A tyrosine sits on a β-strand of this target, a cyclic nucleotide-binding domain-containing protein from Hyphomicrobiales, offering both an aromatic face and a hydroxyl to any partner. Arginines lie nearby, and a largely nonpolar surface stretches from the strands to the adjoining helices. The binder is a helical miniprotein of 63 residues. Every structure and binding outcome here comes from computation, and none from measurement.

Target sequence: MNRLTFRKGETISQRDTALTSLMIGRSGVVAIDERDDNETLELSRLAPGDFFGERGVLLGALEFADYRALTAAVIYEVPKDKIAQIMRERPAIAEELALLLDNRTRAEEALHRDDHPHASAHQLALSKRIRQLSMV

Starting binder sequence: MSESEKKAREIFFEIGLRSIDDEDDIKWFLEFVKEELNKSPEGNEILKRLIEDAEKKLEEVKQ

Folding the sequences together gives this model.
């Protein structure tokens, strides 16, 4: 596990990146941003103890938003190789993660059926946030 | 917080604890899990186990 430090305003992860590590907030606040050429929209925030990067580590999926240090932040980085080691030591964790991914996928699909007039990117960021909170 | 959300957080807390090697990081994790237990005492067996595991790991690192 690595301890990563970011200054206020620093980009932690860019959109369209497949993260290879689970990221766990130790201190500070992380913003989740929708970005295009003309504007940045803060979609949500992560507090200490919140996590991201699980889609890349577990599914190879690309992040659909930027992650930015809203304050000075410290992030614990757990590489996928370490996660694989942990799952070998505790096979039950692999089963629990598989269940969480399945439930997250169903919750994400349910959110995409919502008729929200103002953005697919907004819906995707909300879906990701809800998925993180409702990992079942 | 739903039971599904509680379980998800507990799994990622266990992954975090098992990946930490530094005494200061273990102390942070221990205090964080204690805080979470105080917020939601219902269904606290898993969080209590994580606290015990963290305390054991902390003693091992101090050697």

The binder's first helix lies along the nonpolar surface, with F12 against target L22, F51, E54 and L100. Its second helix brings D25 and W28 to the tyrosine, target Y76. Each step makes one or more replacements in the running best, initially this design, and is compared with it. Replacements always name binder residues.

The first step, F32N, replaces a ring on the second helix that rests against target P48 and G49. The change is predicted to be neutral and is not kept. Asparagine only grazes those residues, which suggests that this ring contact contributes little.

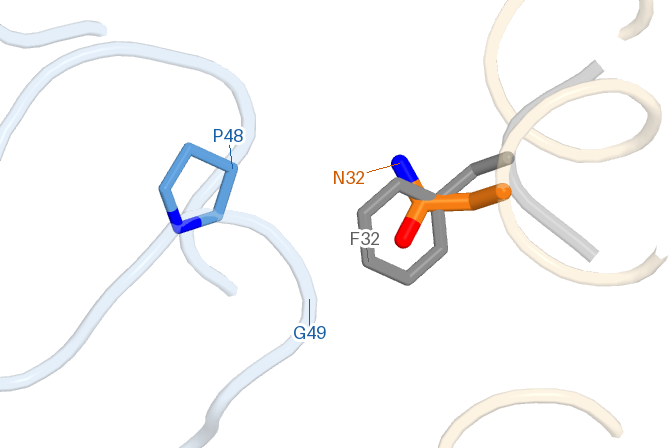
F32N beside target P48 and G49, with the old side chain gray, the new one orange and target residues blue, as in all close-ups. Here and below, any dashes link polar atoms that lie close in one sampled model; only those that persist from model to model count as bonds in the text.

S4A alters a serine near the start of the first helix that has no stable contact with the target. No effect on binding is expected. Alanine is just as detached, and the serine stays.

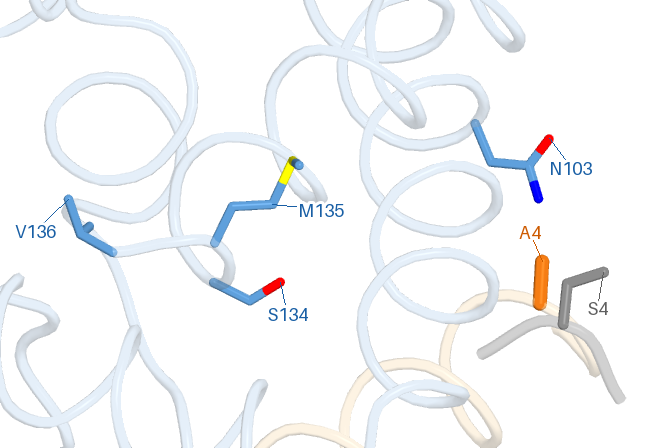
S4A with target N103, S134, M135 and V136.

D25V removes an aspartate that forms salt bridges with target R3 and R26, hydrogen-bonds to Y76 and touches M1. It is predicted to impair binding and is discarded. The variant cannot be placed reliably on the target, so its contacts are unknown, but valine has no means of pairing with an arginine or a hydroxyl.

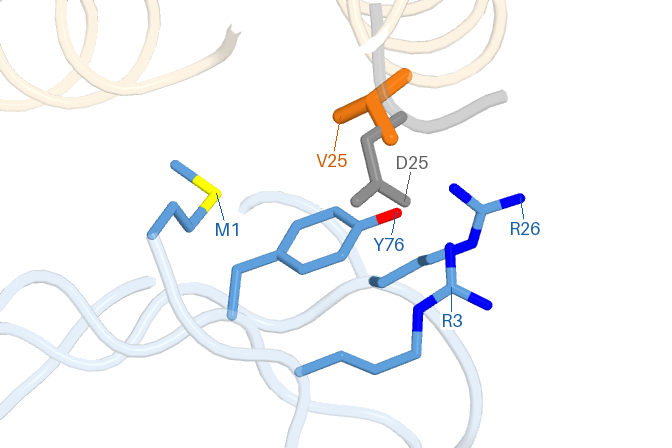
D25V with target M1, R3, R26 and Y76.

S4R puts a long, positive side chain in place of the unengaged serine. The computed effect is negligible, and the running best stands. The arginine merely brushes target L99 and N103, apparently too lightly to matter.

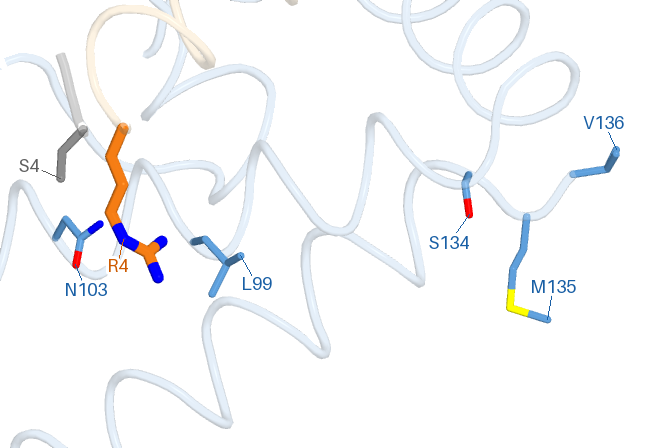
S4R with target L99, N103, S134, M135 and V136.

E5L/F12W/W28Q changes a glutamate touching target L133, the phenylalanine on the nonpolar surface, and a tryptophan lying against target R26 and Y76. Together they are predicted to be neutral, and none is retained. W12 keeps target L22, F51 and E54 and trades L100 for L58 and L97, while L5 and Q28 make only glancing contacts. Gains and losses may cancel, but they cannot be separated here.

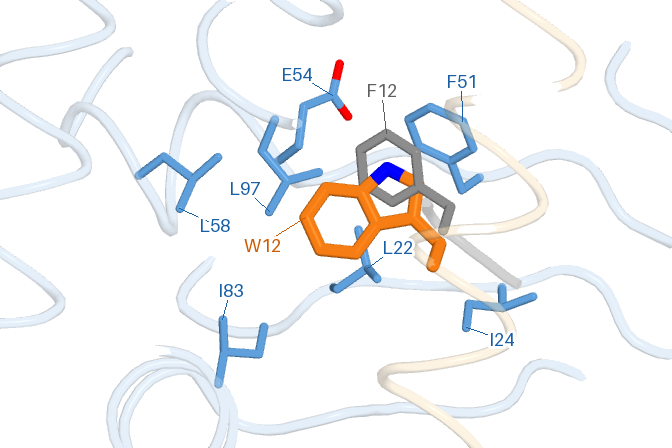
F12W with target L22, I24, F51, E54, L58, I83 and L97.

A8L enlarges an alanine on the first helix that touches target L100. This is expected to help, and the variant becomes the running best. Leucine meets the same residue, binder K7 now reaches it too, and binder S19 gains a backbone hydrogen bond to target M1. The likely benefit is that a larger aliphatic group covers more of the nonpolar surface than a methyl can.

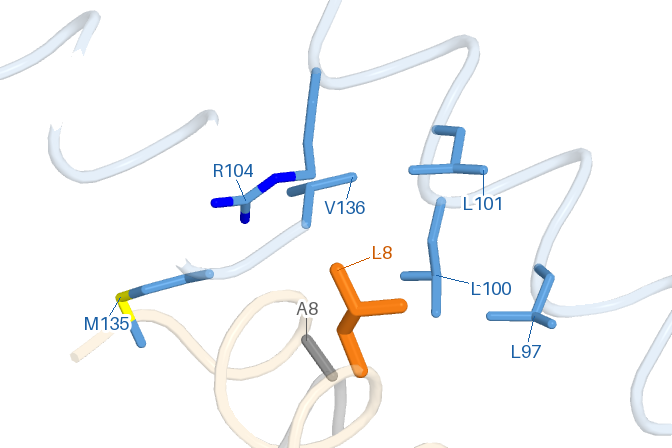
A8L with target L97, L100, L101, R104, M135 and V136.

F13L exchanges a ring that, in the running best, lies against target G49. Binding is predicted to be essentially unchanged, so F13 remains. Leucine makes no lasting target contact, implying that the touch on the glycine is dispensable.

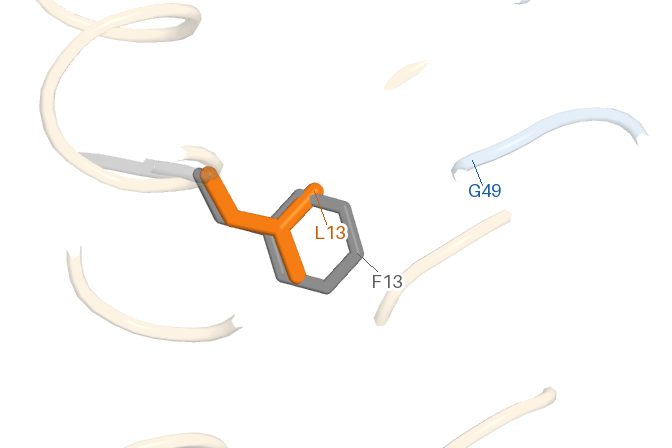
F13L near target G49.

G16L adds a side chain in the first helix where glycine scarcely reaches target M1 and I24. It is computed to be strongly favorable and is carried forward with A8L. The leucine settles against target I24 and Y76, while binder S19 swaps its backbone hydrogen bond to M1 for a packing contact. Leucine probably fills a space left empty over the strands, and it also suits a helix better than flexible glycine.

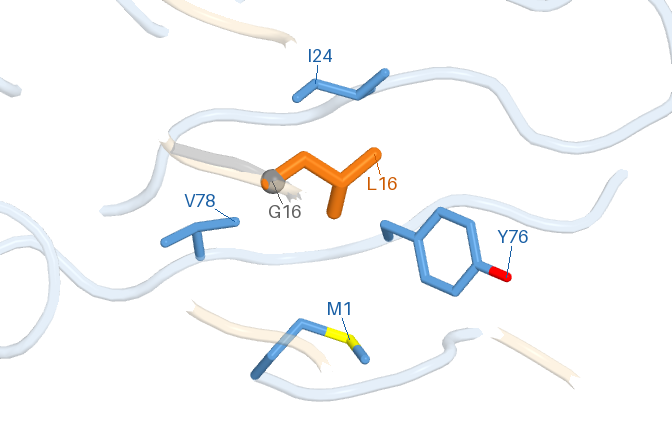
G16L with target M1, I24, Y76 and V78.

E14W replaces a glutamate that forms a salt bridge with target R90 and touches I93. The replacement is expected neither to help nor to hurt, and it is left behind. Tryptophan lies against target I86, M87 and R90, so new packing may roughly repay the lost charge pair.

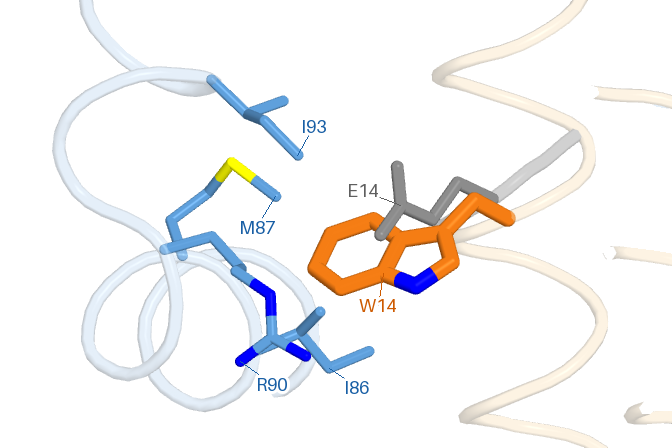
E14W with target I86, M87, R90 and I93.

R18S shortens an arginine that contacts target I86 and R90, placing like charges close together. The prediction is again neutral, and R18 stays. Serine retains only I86, and any relief from repulsion may be offset by the smaller contact.

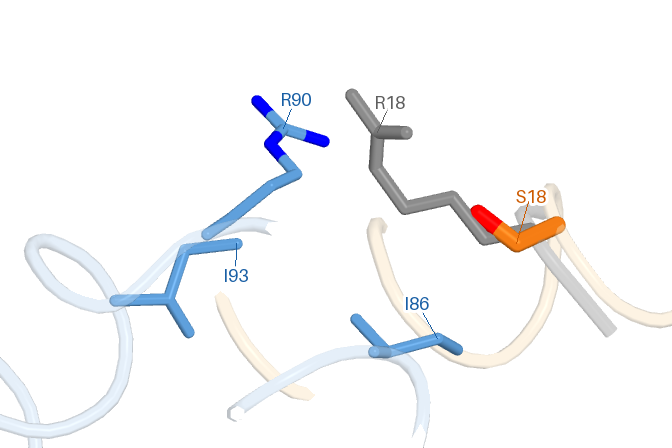
R18S with target I86, R90 and I93.

E5S acts on a glutamate that by now has no persistent partner on the target. It is computed to make little difference and is not adopted. Serine does hydrogen-bond to target R104, but such a bond at the rim probably gains little over bonding to water.

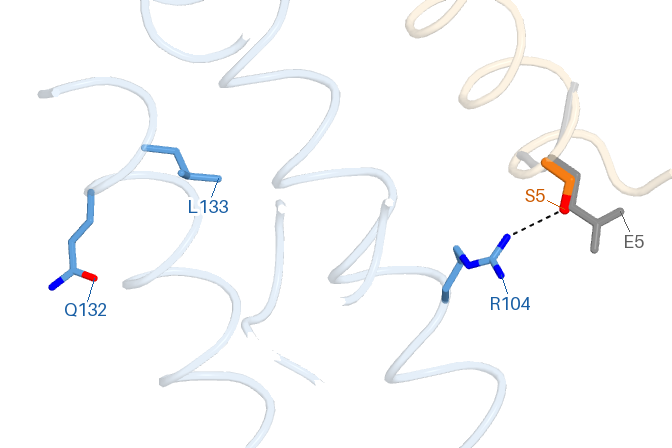
E5S with target R104, Q132 and L133.

W28F replaces the tryptophan that lies against target R26 and Y76 and, in the running best, hydrogen-bonds to the R26 backbone. It is predicted to be deleterious, and W28 is kept. Phenylalanine touches both residues but has a smaller ring and no NH to donate, which may explain the cost. The earlier neutral result with W28Q came in another background, with companions that could have masked a loss.

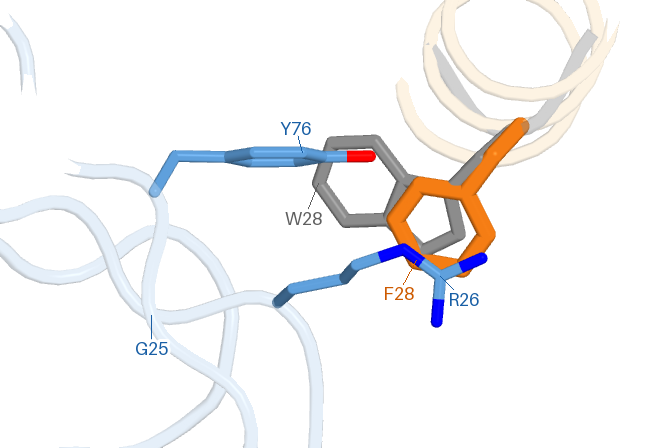
W28F with target G25, R26 and Y76.

F12Y/I20L/D25L alters the ring against target L22, F51 and E54, a loop isoleucine touching M1, and the aspartate bound to R3, R26 and Y76. The set is expected to hurt badly and is dropped. Y12 and L20 keep their predecessors' partners, with Y12 adding L97, whereas L25 touches M1 and Y76 without salt bridges or a hydrogen bond. That loss is a plausible cause, given D25V, though the other replacements may share the blame.

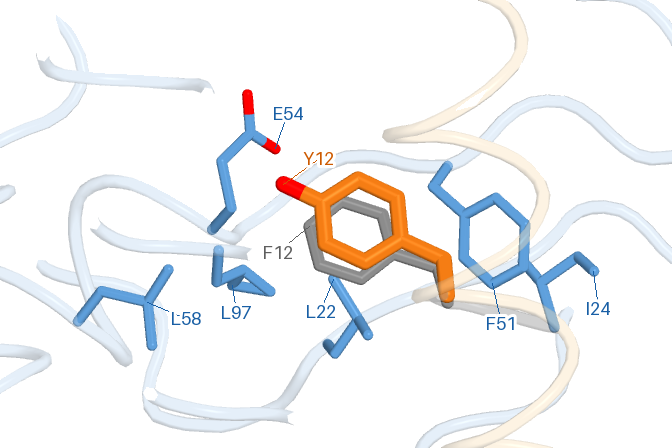
F12Y with target L22, I24, F51, E54, L58 and L97.

I11S/I15Q/D22N changes an isoleucine against target E96 and L97, another against I83 and I93, and a loop aspartate paired with R3. Binding is predicted to be severely impaired, and the running best holds. No dependable binding arrangement emerges. Making two nonpolar side chains polar while removing a charge could weaken separate parts of the interface, but no single replacement can be held responsible.

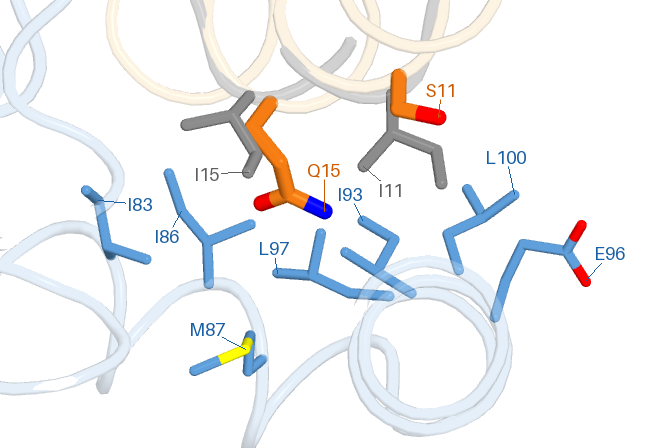
I15Q and I11S, laid onto the earlier design's pose, with target I83, I86, M87, I93, E96, L97 and L100.

D25Y puts an aromatic ring in place of the aspartate linking target R3, R26 and Y76. This is computed to be highly unfavorable and is rejected. Tyrosine touches M1, R3 and Y76 but loses the polar bonds. Binder D22 also loses its salt bridge to R3, and binder L16 its contact with Y76. As with valine and leucine, the missing carboxylate is the likely problem, perhaps compounded here by bulk.

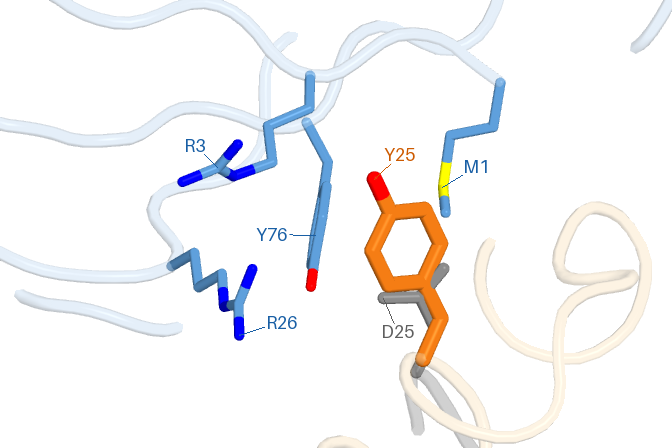
D25Y with target M1, R3, R26 and Y76.

S4R/E5M/K62R changes a serine that now skims target L100, along with a glutamate and a third-helix lysine that have no steady target partners. The combination is predicted to improve binding, and all three enter the running best. R4 hydrogen-bonds to the backbone of target L100 and lies against L100 and R104, despite the latter's like charge. M5 meets target F51, while R62 stays out of contact. The added contacts at the start of the helix plausibly explain the gain, but the credit cannot be divided, and S4R alone was neutral in the starting design.

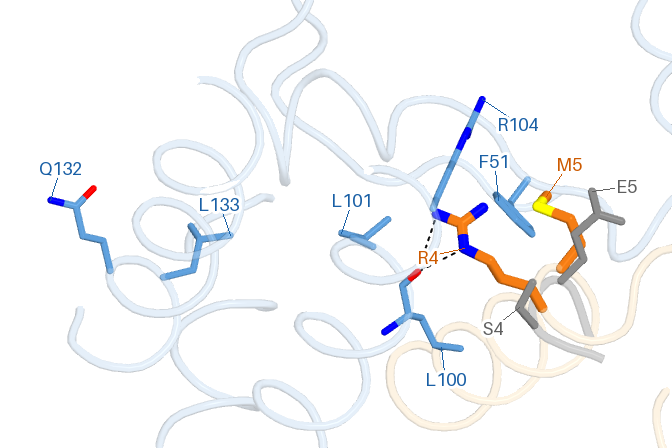
S4R and E5M with target F51, L100, L101, R104, Q132 and L133.

F12Y/I20D/F32Y replaces the ring now surrounded by target L22, F51, E54, L58 and L97, the isoleucine at M1, and the ring on P48 and G49. It is predicted to be strongly deleterious and goes no further. Y12 loses L58, Y32 loses P48, and D20 still touches M1. A hydroxyl at position 12 may be costly in mostly nonpolar surroundings, but both F12Y variants also alter position 20, so the cause remains open.

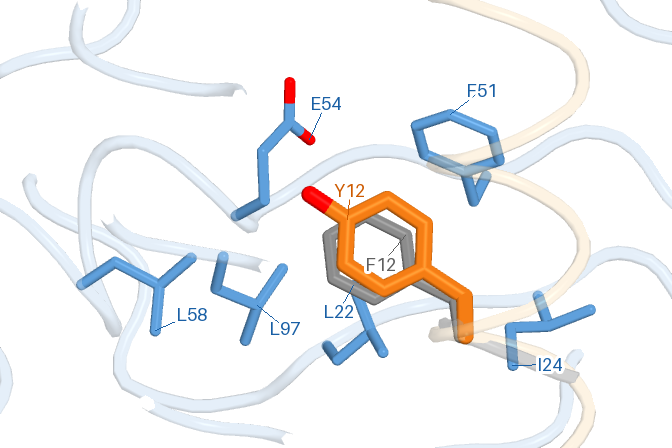
F12Y with target L22, I24, F51, E54, L58 and L97.

R9Q exchanges an arginine that now hydrogen-bonds to the backbone of target G49 and lies against F51. Predicted binding holds level, and R9 stays. Glutamine preserves both interactions, suggesting that the charge is unnecessary.

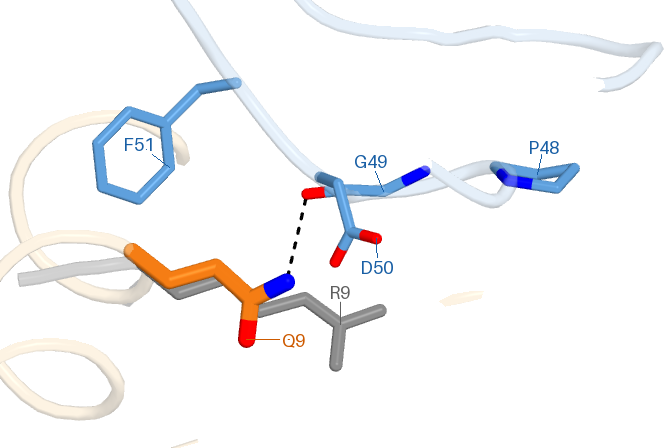
R9Q with target P48, G49, D50 and F51.

L16I substitutes an isomer for the leucine against target I24 and Y76. It is expected to hurt greatly, so leucine is retained. Isoleucine keeps I24 but misses Y76, and binder M5 and F13 lose their contacts with target F51 and G49. Branching next to the backbone probably fits this space poorly and may shift the helix.

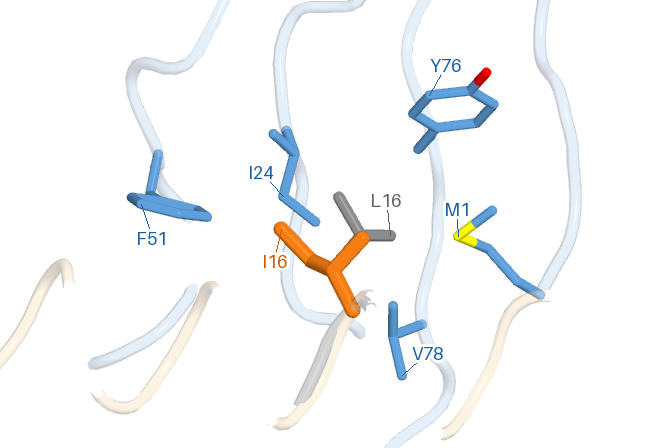
L16I with target M1, I24, F51, Y76 and V78.

The best design overall carries S4R/E5M/A8L/G16L/K62R. It is predicted to bind far better than the starting design, and its interface is modelled with confidence.

Final binder sequence: MSERMKKLREIFFEILLRSIDDEDDIKWFLEFVKEELNKSPEGNEILKRLIEDAEKKLEEVRQ

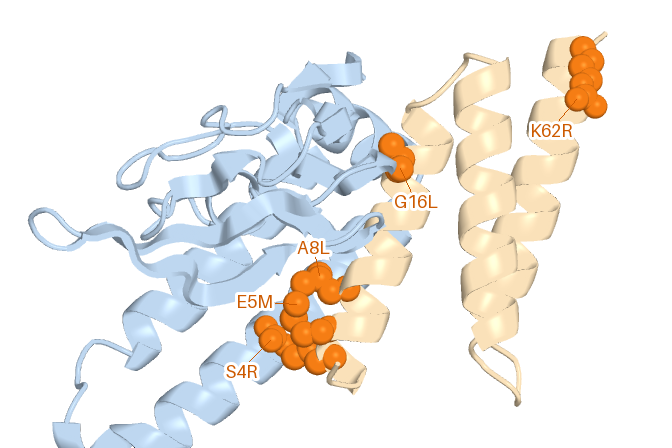
The final complex, with the target pale blue, the binder pale orange and side chains that differ from the start as orange spheres.

The predictions favor a binder that fills the target's nonpolar surface and answers the polar groups beside it. The clearest preferences are leucine at binder position 16, against target I24 and Y76, and leucine at 8, against F51 and L100. On the second helix they favor aspartate at 25, for target R3, R26 and Y76, and tryptophan at 28, with its bond to the R26 backbone. F12, I11, I15, I20 and D22 are best retained, and R4 with M5 appears useful, although that evidence comes from combined replacements. Positions 9, 13, 14, 18 and 32 tolerate the alternatives tried. The predictions argue against glycine or isoleucine at 16, an uncharged residue at 25, phenylalanine at 28 and, less certainly, polar groups at 11, 12 and 15.